The target was a chitin-binding type-2 domain-containing protein from Cucujiformia, possibly a single domain of it: MRFLIYKSRPVDSLFFVVKKVLIHANGVIECLDQGSFPHPISCKKFISCAKMEDGQLLGWEYTCPKELSFDPIGGMCNWSADVGCNE

The starting binder was a 125-residue nanobody: QVQLQESGGGLVQAGGSLRLSCAASGRTSSLPAMGWFRQAPGKEREFVATILWFTGETYYTDSVKGRFTISRDNAKNTVYLQMNSLKPDDTAVYYCAAQEPSKNGRVDLDDADYWGQGTQVTVSS

Here is the predicted structure of the unmutated complex.
């Protein structure tokens, strides 16, 4: 699928869609970049992607420890009240 | 399948330091996280610190941030907890913990699949 960048009237907008992680129908996690990313449906969870020595990217779904929630700004688990996660 | 052995506990004065070690043995490949929990008398076991194997990212409960440091030696399958500026409230049995991923690579950092026997840390005032 190609990404298309448009300007349109009356609102000129530039859409940039970057996929960092794909979750396949069988539940397998495919990482497209290194990093820690927000989970699509839970603020208590995140996806961590790491590059192995052979160059392969592997990913894991983590649930933050009790009282912590994933902070997408900081890219790490942080105190749930400070993050605003109410789960 | 995985055995965890803690060491380094003991009695220490408030303000002092201890270093805990936890050696993992058995089928230890692909343990995506290892960490420490503690249980004080009359309280539930609580998360203290964890380290993610592949990224080295660390997480701490709020009461130990800035005082405790978790680290690991990849070659020895060993994690360490350096505990500085100890307070009487840190008195507890400290448990090493390790996680295996569930189906589809899921890891719950607030729980563990393997537990050590525990090592007592006592901080006197």

The site centred on a target strand containing Trp60, Glu61, Tyr62 and Thr63, followed by a loop carrying Pro65 and Lys66. The binder's CDR3 ran alongside this strand and paired with its backbone. CDR1 lay against Trp60, while CDR2 covered a neighbouring, largely hydrophobic surface that included the target's Phe46, Met52, Met76 and Cys77. Residues are numbered sequentially along each chain, without an antibody numbering scheme.

All structures and binding outcomes described here came from computational prediction, and none was measured. Each variant was built on the best design so far, called the working design, and compared with it.

The first mutation, F54L in CDR2, was predicted to make little difference to binding. Phe54 had rested on the target's Met52 and Trp60. Leucine kept both contacts and added Ala50, while the binder's Glu57 gained a hydrogen bond to the target's Ser48. In this setting, one hydrophobic side chain could apparently stand in for another. The working design kept phenylalanine.

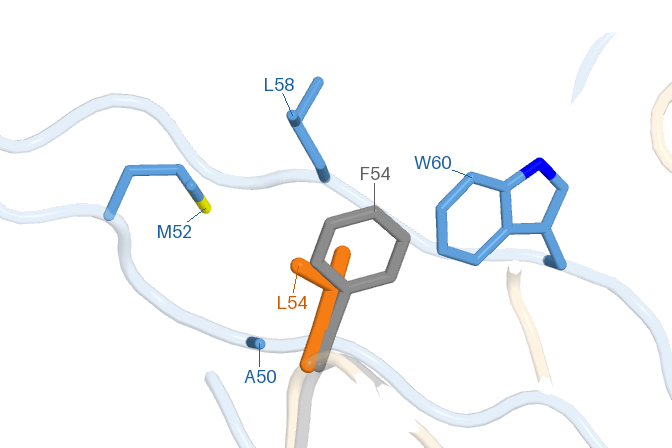
F54L near the target's Ala50, Met52, Leu58 and Trp60, with the old side chain gray, the new one orange and target residues blue. Each close-up shows one of several predicted models, with close polar atoms joined by dashes; the text goes by what most predictions agree on, which may be fewer bonds.

The R106Y variant, altered in CDR3, was predicted to bind far more weakly than the working design. Arg106 had lain against the target's Glu61 and formed a salt bridge with it. Tyrosine has no positive charge to offer a carboxylate, which probably explains the loss, although the variant could not be placed reliably enough to inspect. Arginine stayed.

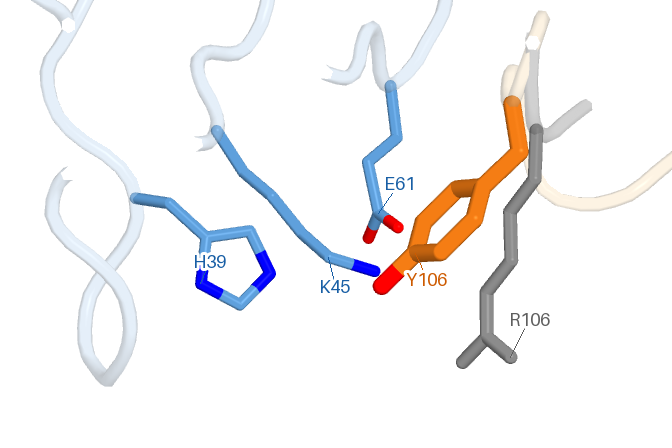
R106Y laid onto the earlier design's pose, with the target's His39, Lys45 and Glu61.

With D108N, also in CDR3, the binder's modelled hold on the target was essentially unchanged. Aspartate only grazed the target's Thr63, and asparagine did the same. This swap removes a charge while preserving size, so the charge seemed to matter little here. The mutation was not kept.

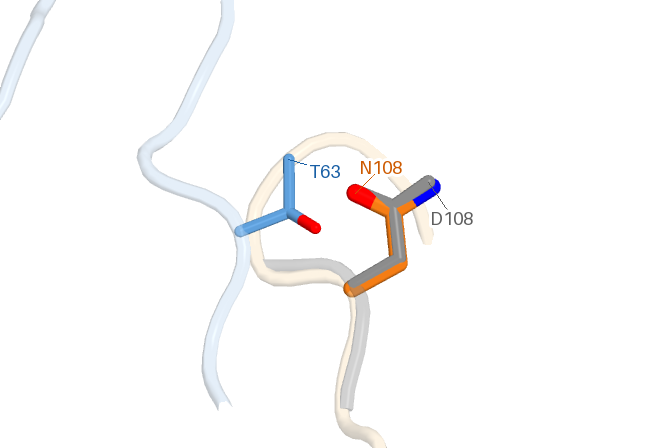
D108N beside the target's Thr63.

G105R appeared to boost predicted binding greatly. Gly105 in CDR3 had contributed a backbone hydrogen bond to the target's Glu61. Arginine preserved it and also lay against the target's Gly59 and Trp60. Its neighbour Arg106 gained a hydrogen bond to the backbone of the target's Gly27 and a contact with Ile29, while the binder's Pro101 eased away from Trp60.

Arginine's long chain and flat guanidinium group suit an aromatic surface, and replacing glycine can also restrain a loop. Either effect may have helped. This variant became the working design.

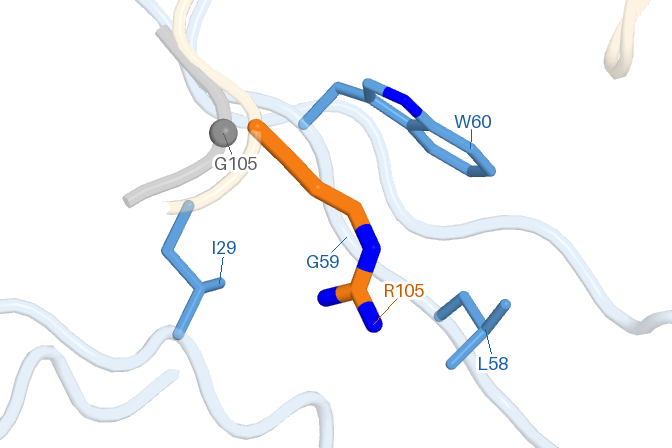
G105R with the target's Ile29, Leu58, Gly59 and Trp60.

In the variant combining L52D and D110S, predicted recognition of the target was far poorer. Leu52 in CDR2 had sat against the target's Phe46 and Tyr62. Asp110 in CDR3 had touched Pro65 and Lys66 and hydrogen-bonded to the Lys66 backbone. No dependable complex emerged. Burying a charge among aromatic rings is usually costly, and serine might not reach the Lys66 backbone, but the two effects could not be separated. Neither mutation was retained.

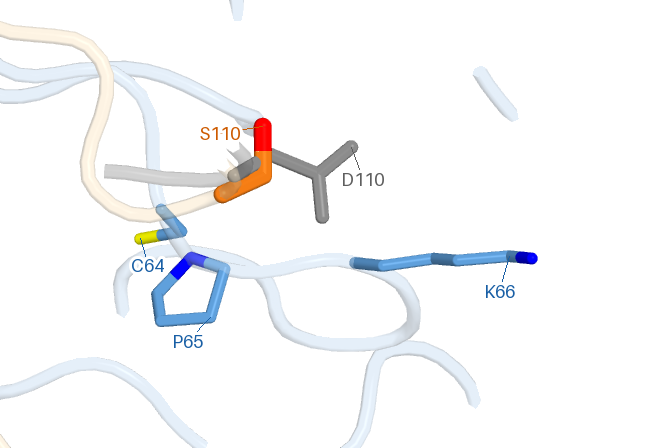
D110S, one of the two mutations, near the target's Cys64, Pro65 and Lys66.

V107S made the computed binding much weaker. Val107 sat in the middle of the CDR3 pairing, making backbone hydrogen bonds to the target's Glu61 and Thr63 while its side chain leaned on Tyr62. Serine could in principle make the same backbone bonds, yet the model found no convincing placement. Valine's hydrophobic surface and preference for an extended backbone probably supported the pairing, and it remained in place.

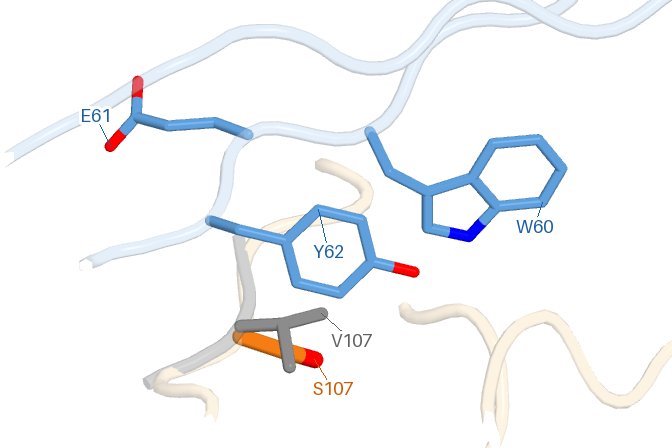
V107S beside the target's Trp60, Glu61 and Tyr62.

According to the prediction, F54N would weaken binding sharply. Asparagine hydrogen-bonded to the target's Ser48 and touched Ala50, but gave up phenylalanine's contacts with Met52 and Trp60. One polar bond was apparently poor compensation for uncovering two large hydrophobic side chains, and the variant was set aside.

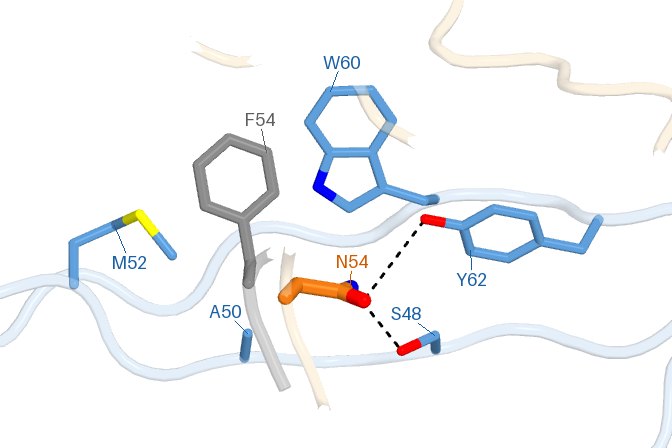
F54N among the target's Ser48, Ala50, Met52, Trp60 and Tyr62.

F54L was then tried on the design carrying Arg105, and this variant was predicted to bind far more weakly than the working design. Leucine still touched the target's Met52 and Trp60, and the binder's Asn104 lost its contact with the target's Gly27. These small differences do not explain so large a drop. The same mutation had been neutral in the starting nanobody, so tolerance in one background did not guarantee it in another. Phe54 was retained.

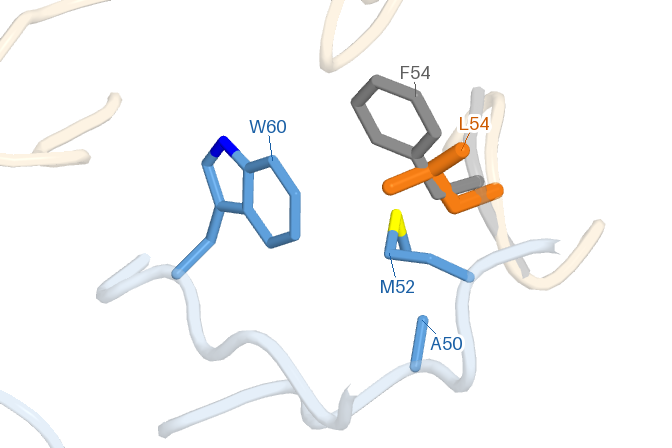
F54L in the Arg105 background, with the target's Ala50, Met52 and Trp60.

With L109V, the modelled hold on the target loosened greatly. Leu109 in CDR3 had reached the target's Phe46, Tyr62 and Pro65 while its backbone bonded to Thr63. The variant had no trustworthy bound structure. Valine is hydrophobic too, but it is shorter and branches closer to the backbone, so it probably could not fill the same space. Leucine stayed.

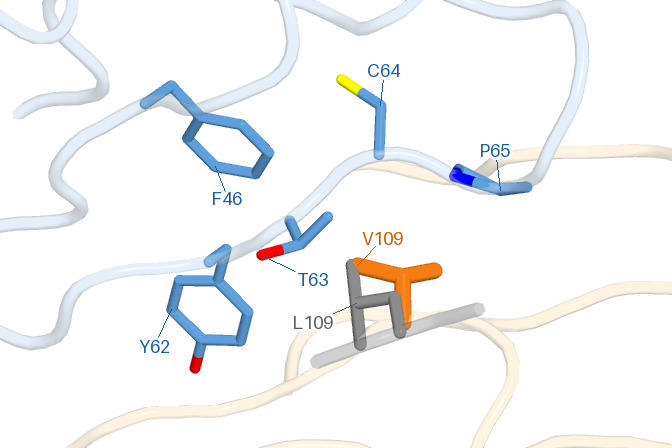
L109V with the target's Phe46, Tyr62, Thr63, Cys64 and Pro65.

Together, V107I and D110W appeared to compromise predicted binding severely. Both enlarged CDR3 side chains, one where valine met the target's Tyr62 and the other where aspartate met Pro65 and Lys66. The binder could no longer be positioned with confidence. Crowding or loss of the aspartate's hydrogen bond could have been responsible, so the result did not show whether isoleucine alone was acceptable. The pair was dropped.

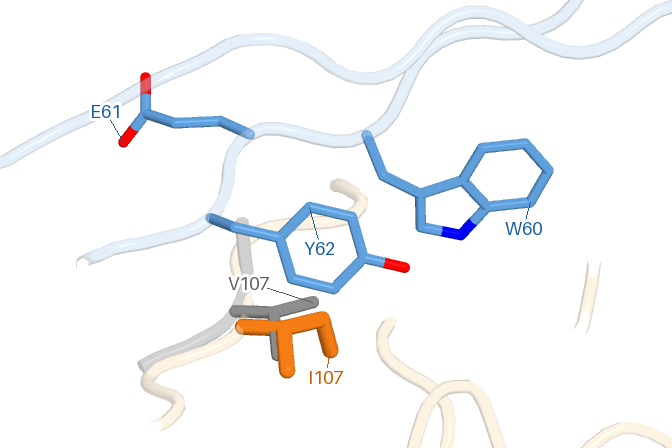
V107I, one of the two mutations, beside the target's Trp60, Glu61 and Tyr62.

In the N104G variant, computed recognition was poorer than in the working design. Asn104 in CDR3 had rested on the target's Gly27, whereas glycine merely brushed Ile29. The binder's Arg106 also lost its hydrogen bond to Gly27 and its contact with Ile29. Asparagine may therefore have helped hold this part of the loop in shape, and it was kept.

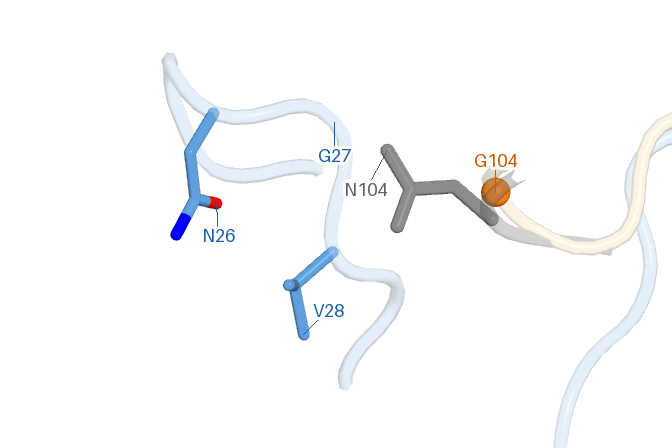
N104G near the target's Asn26, Gly27 and Val28.

Y59V, in CDR2, made predicted binding stronger. Tyr59 had contacted the target's Phe46, Met76 and Cys77, and valine kept only the last two. The binder's Glu57 now reached Met76, while Asn104 slipped off the target's Gly27. A smaller side chain may have let CDR2 settle more comfortably against Met76, though the contacts alone did not establish this. The variant became the working design.

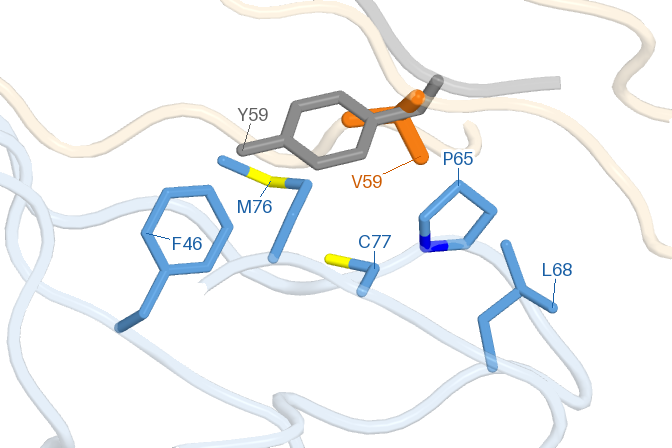
Y59V with the target's Phe46, Pro65, Leu68, Met76 and Cys77.

On the next prediction, V59A and D108E together would strengthen binding further. Alanine still touched the target's Met76 and Cys77, and the longer glutamate lay against Thr63, which aspartate had only grazed. The binder's Leu52, Asn104 and Arg105 picked up contacts with Met76, Gly27 and Gly59, respectively. In exchange, its Thr55 left Ala50, Glu57 lost a hydrogen bond to Ser48, and Leu109 left Phe46.

A closer CDR2 fit and the glutamate's extra reach were both plausible contributors, but neither was tested alone. Both mutations entered the working design.

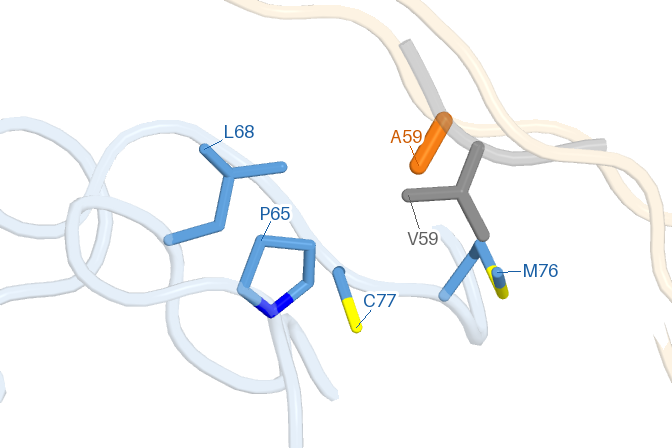
V59A, one of the two mutations, near the target's Pro65, Leu68, Met76 and Cys77.

The variant carrying L52V and A59G was expected to bind far more weakly than the working design. Val52 kept the target's Phe46 and Tyr62 but lost Met76, and Gly59 made only a glancing contact with Cys77. The binder shifted, separating its Pro32 from Trp60, Phe54 from Met52 and Glu57 from Met76. Trimming both side chains probably left too little to support CDR2, although either mutation could have dominated. Neither was kept.

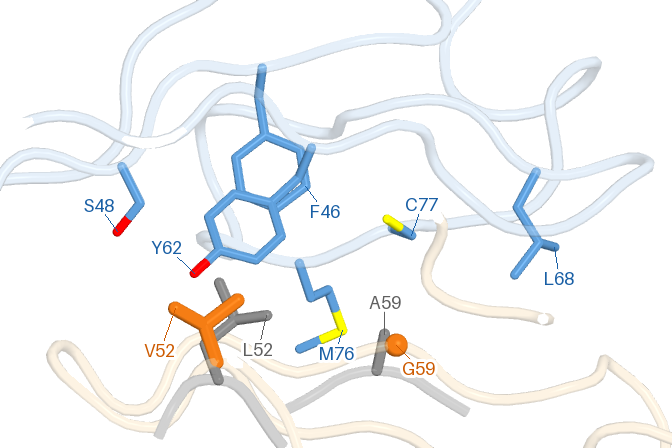
L52V and A59G with the target's Phe46, Ser48, Tyr62, Leu68, Met76 and Cys77.

With P101Y, the predicted hold on the target loosened considerably. Pro101 in CDR3 had only skimmed the target's Trp60. Tyrosine instead met Ile41 in a shifted complex, where the binder's Pro32 lost Trp60 and Arg105 lost Gly59. Proline may have mattered for shaping the loop, or tyrosine may simply have been too bulky for the original arrangement. The working design kept proline.

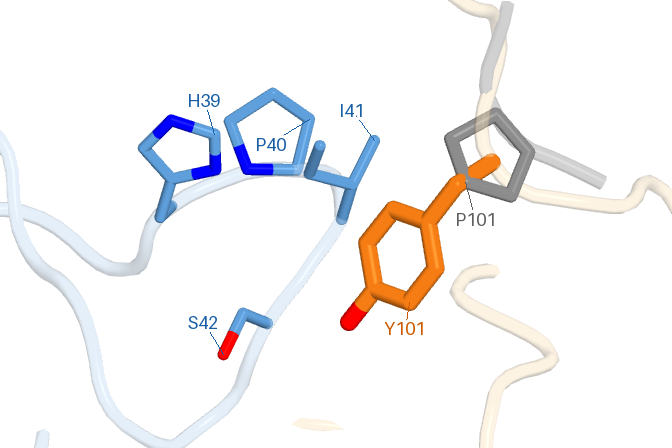
P101Y with the old binder laid onto the new pose, near the target's His39, Pro40, Ile41 and Ser42.

D110I appeared to compromise computed binding heavily. Isoleucine made no consistent contact with the target, giving up aspartate's packing on Pro65 and Lys66 and its hydrogen bond to the Lys66 backbone. The binder's Arg105 also lost Gly59, and Arg106 lost Ile29. Asp110 thus seemed to anchor this end of CDR3, consistent with the two earlier variants that had replaced it alongside other mutations. It was left in place.

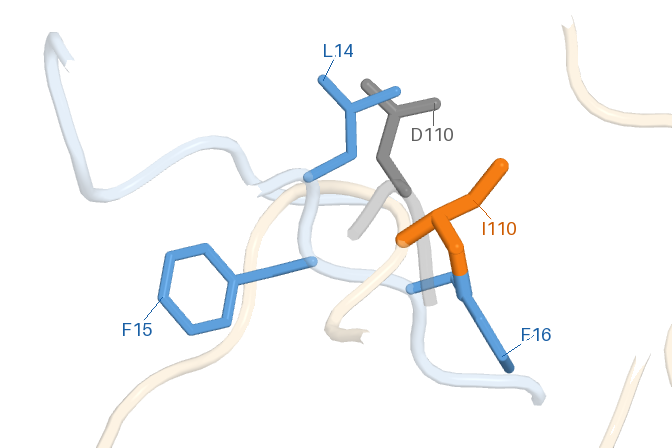
D110I with the old binder laid onto the new pose, near the target's Leu14, Phe15 and Phe16.

The best design overall carried Y59A, G105R and D108E. It had a confidently modelled interface and was predicted to bind far better than the starting nanobody.

Its sequence was: QVQLQESGGGLVQAGGSLRLSCAASGRTSSLPAMGWFRQAPGKEREFVATILWFTGETAYTDSVKGRFTISRDNAKNTVYLQMNSLKPDDTAVYYCAAQEPSKNRRVELDDADYWGQGTQVTVSS

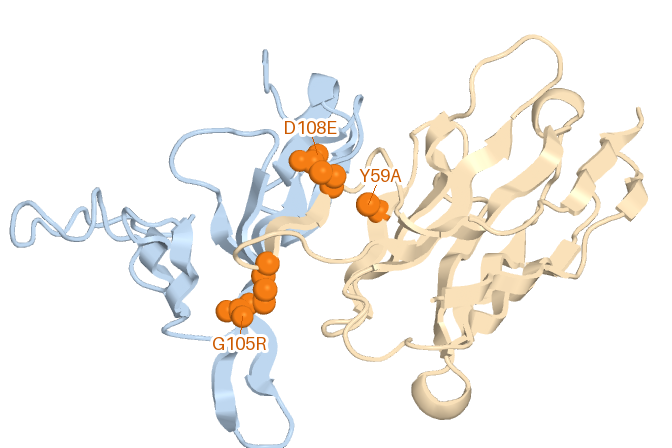
The whole final complex, with the target pale blue, the binder pale orange and the side chains that differ from the start as orange spheres.

Above all, the predictions favored a CDR3 paired backbone to backbone with the target's Glu61 and Thr63. Along that loop, they favored Asn104 near the target's Gly27, Arg105 over Trp60, and the positive Arg106 opposite Glu61. Hydrophobic Val107 and the longer Leu109 covered Tyr62 and Pro65, and Asp110 bonded to the Lys66 backbone. Glu108 fitted against Thr63, though its own contribution remained uncertain.

In CDR2, the predictions favored aromatic Phe54 against the target's Met52 and Trp60, and a small hydrophobic residue at position 59 against Met76 and Cys77. Leu52 on the target's Phe46 and Tyr62 was worth preserving, although it was never changed alone.

The changes to avoid, on these predictions, were polar side chains at binder positions 54 and 107, loss of the charged residues at 106 and 110, a shorter side chain at 109, glycine at 104, tyrosine in place of Pro101, and trimming positions 52 and 59 together.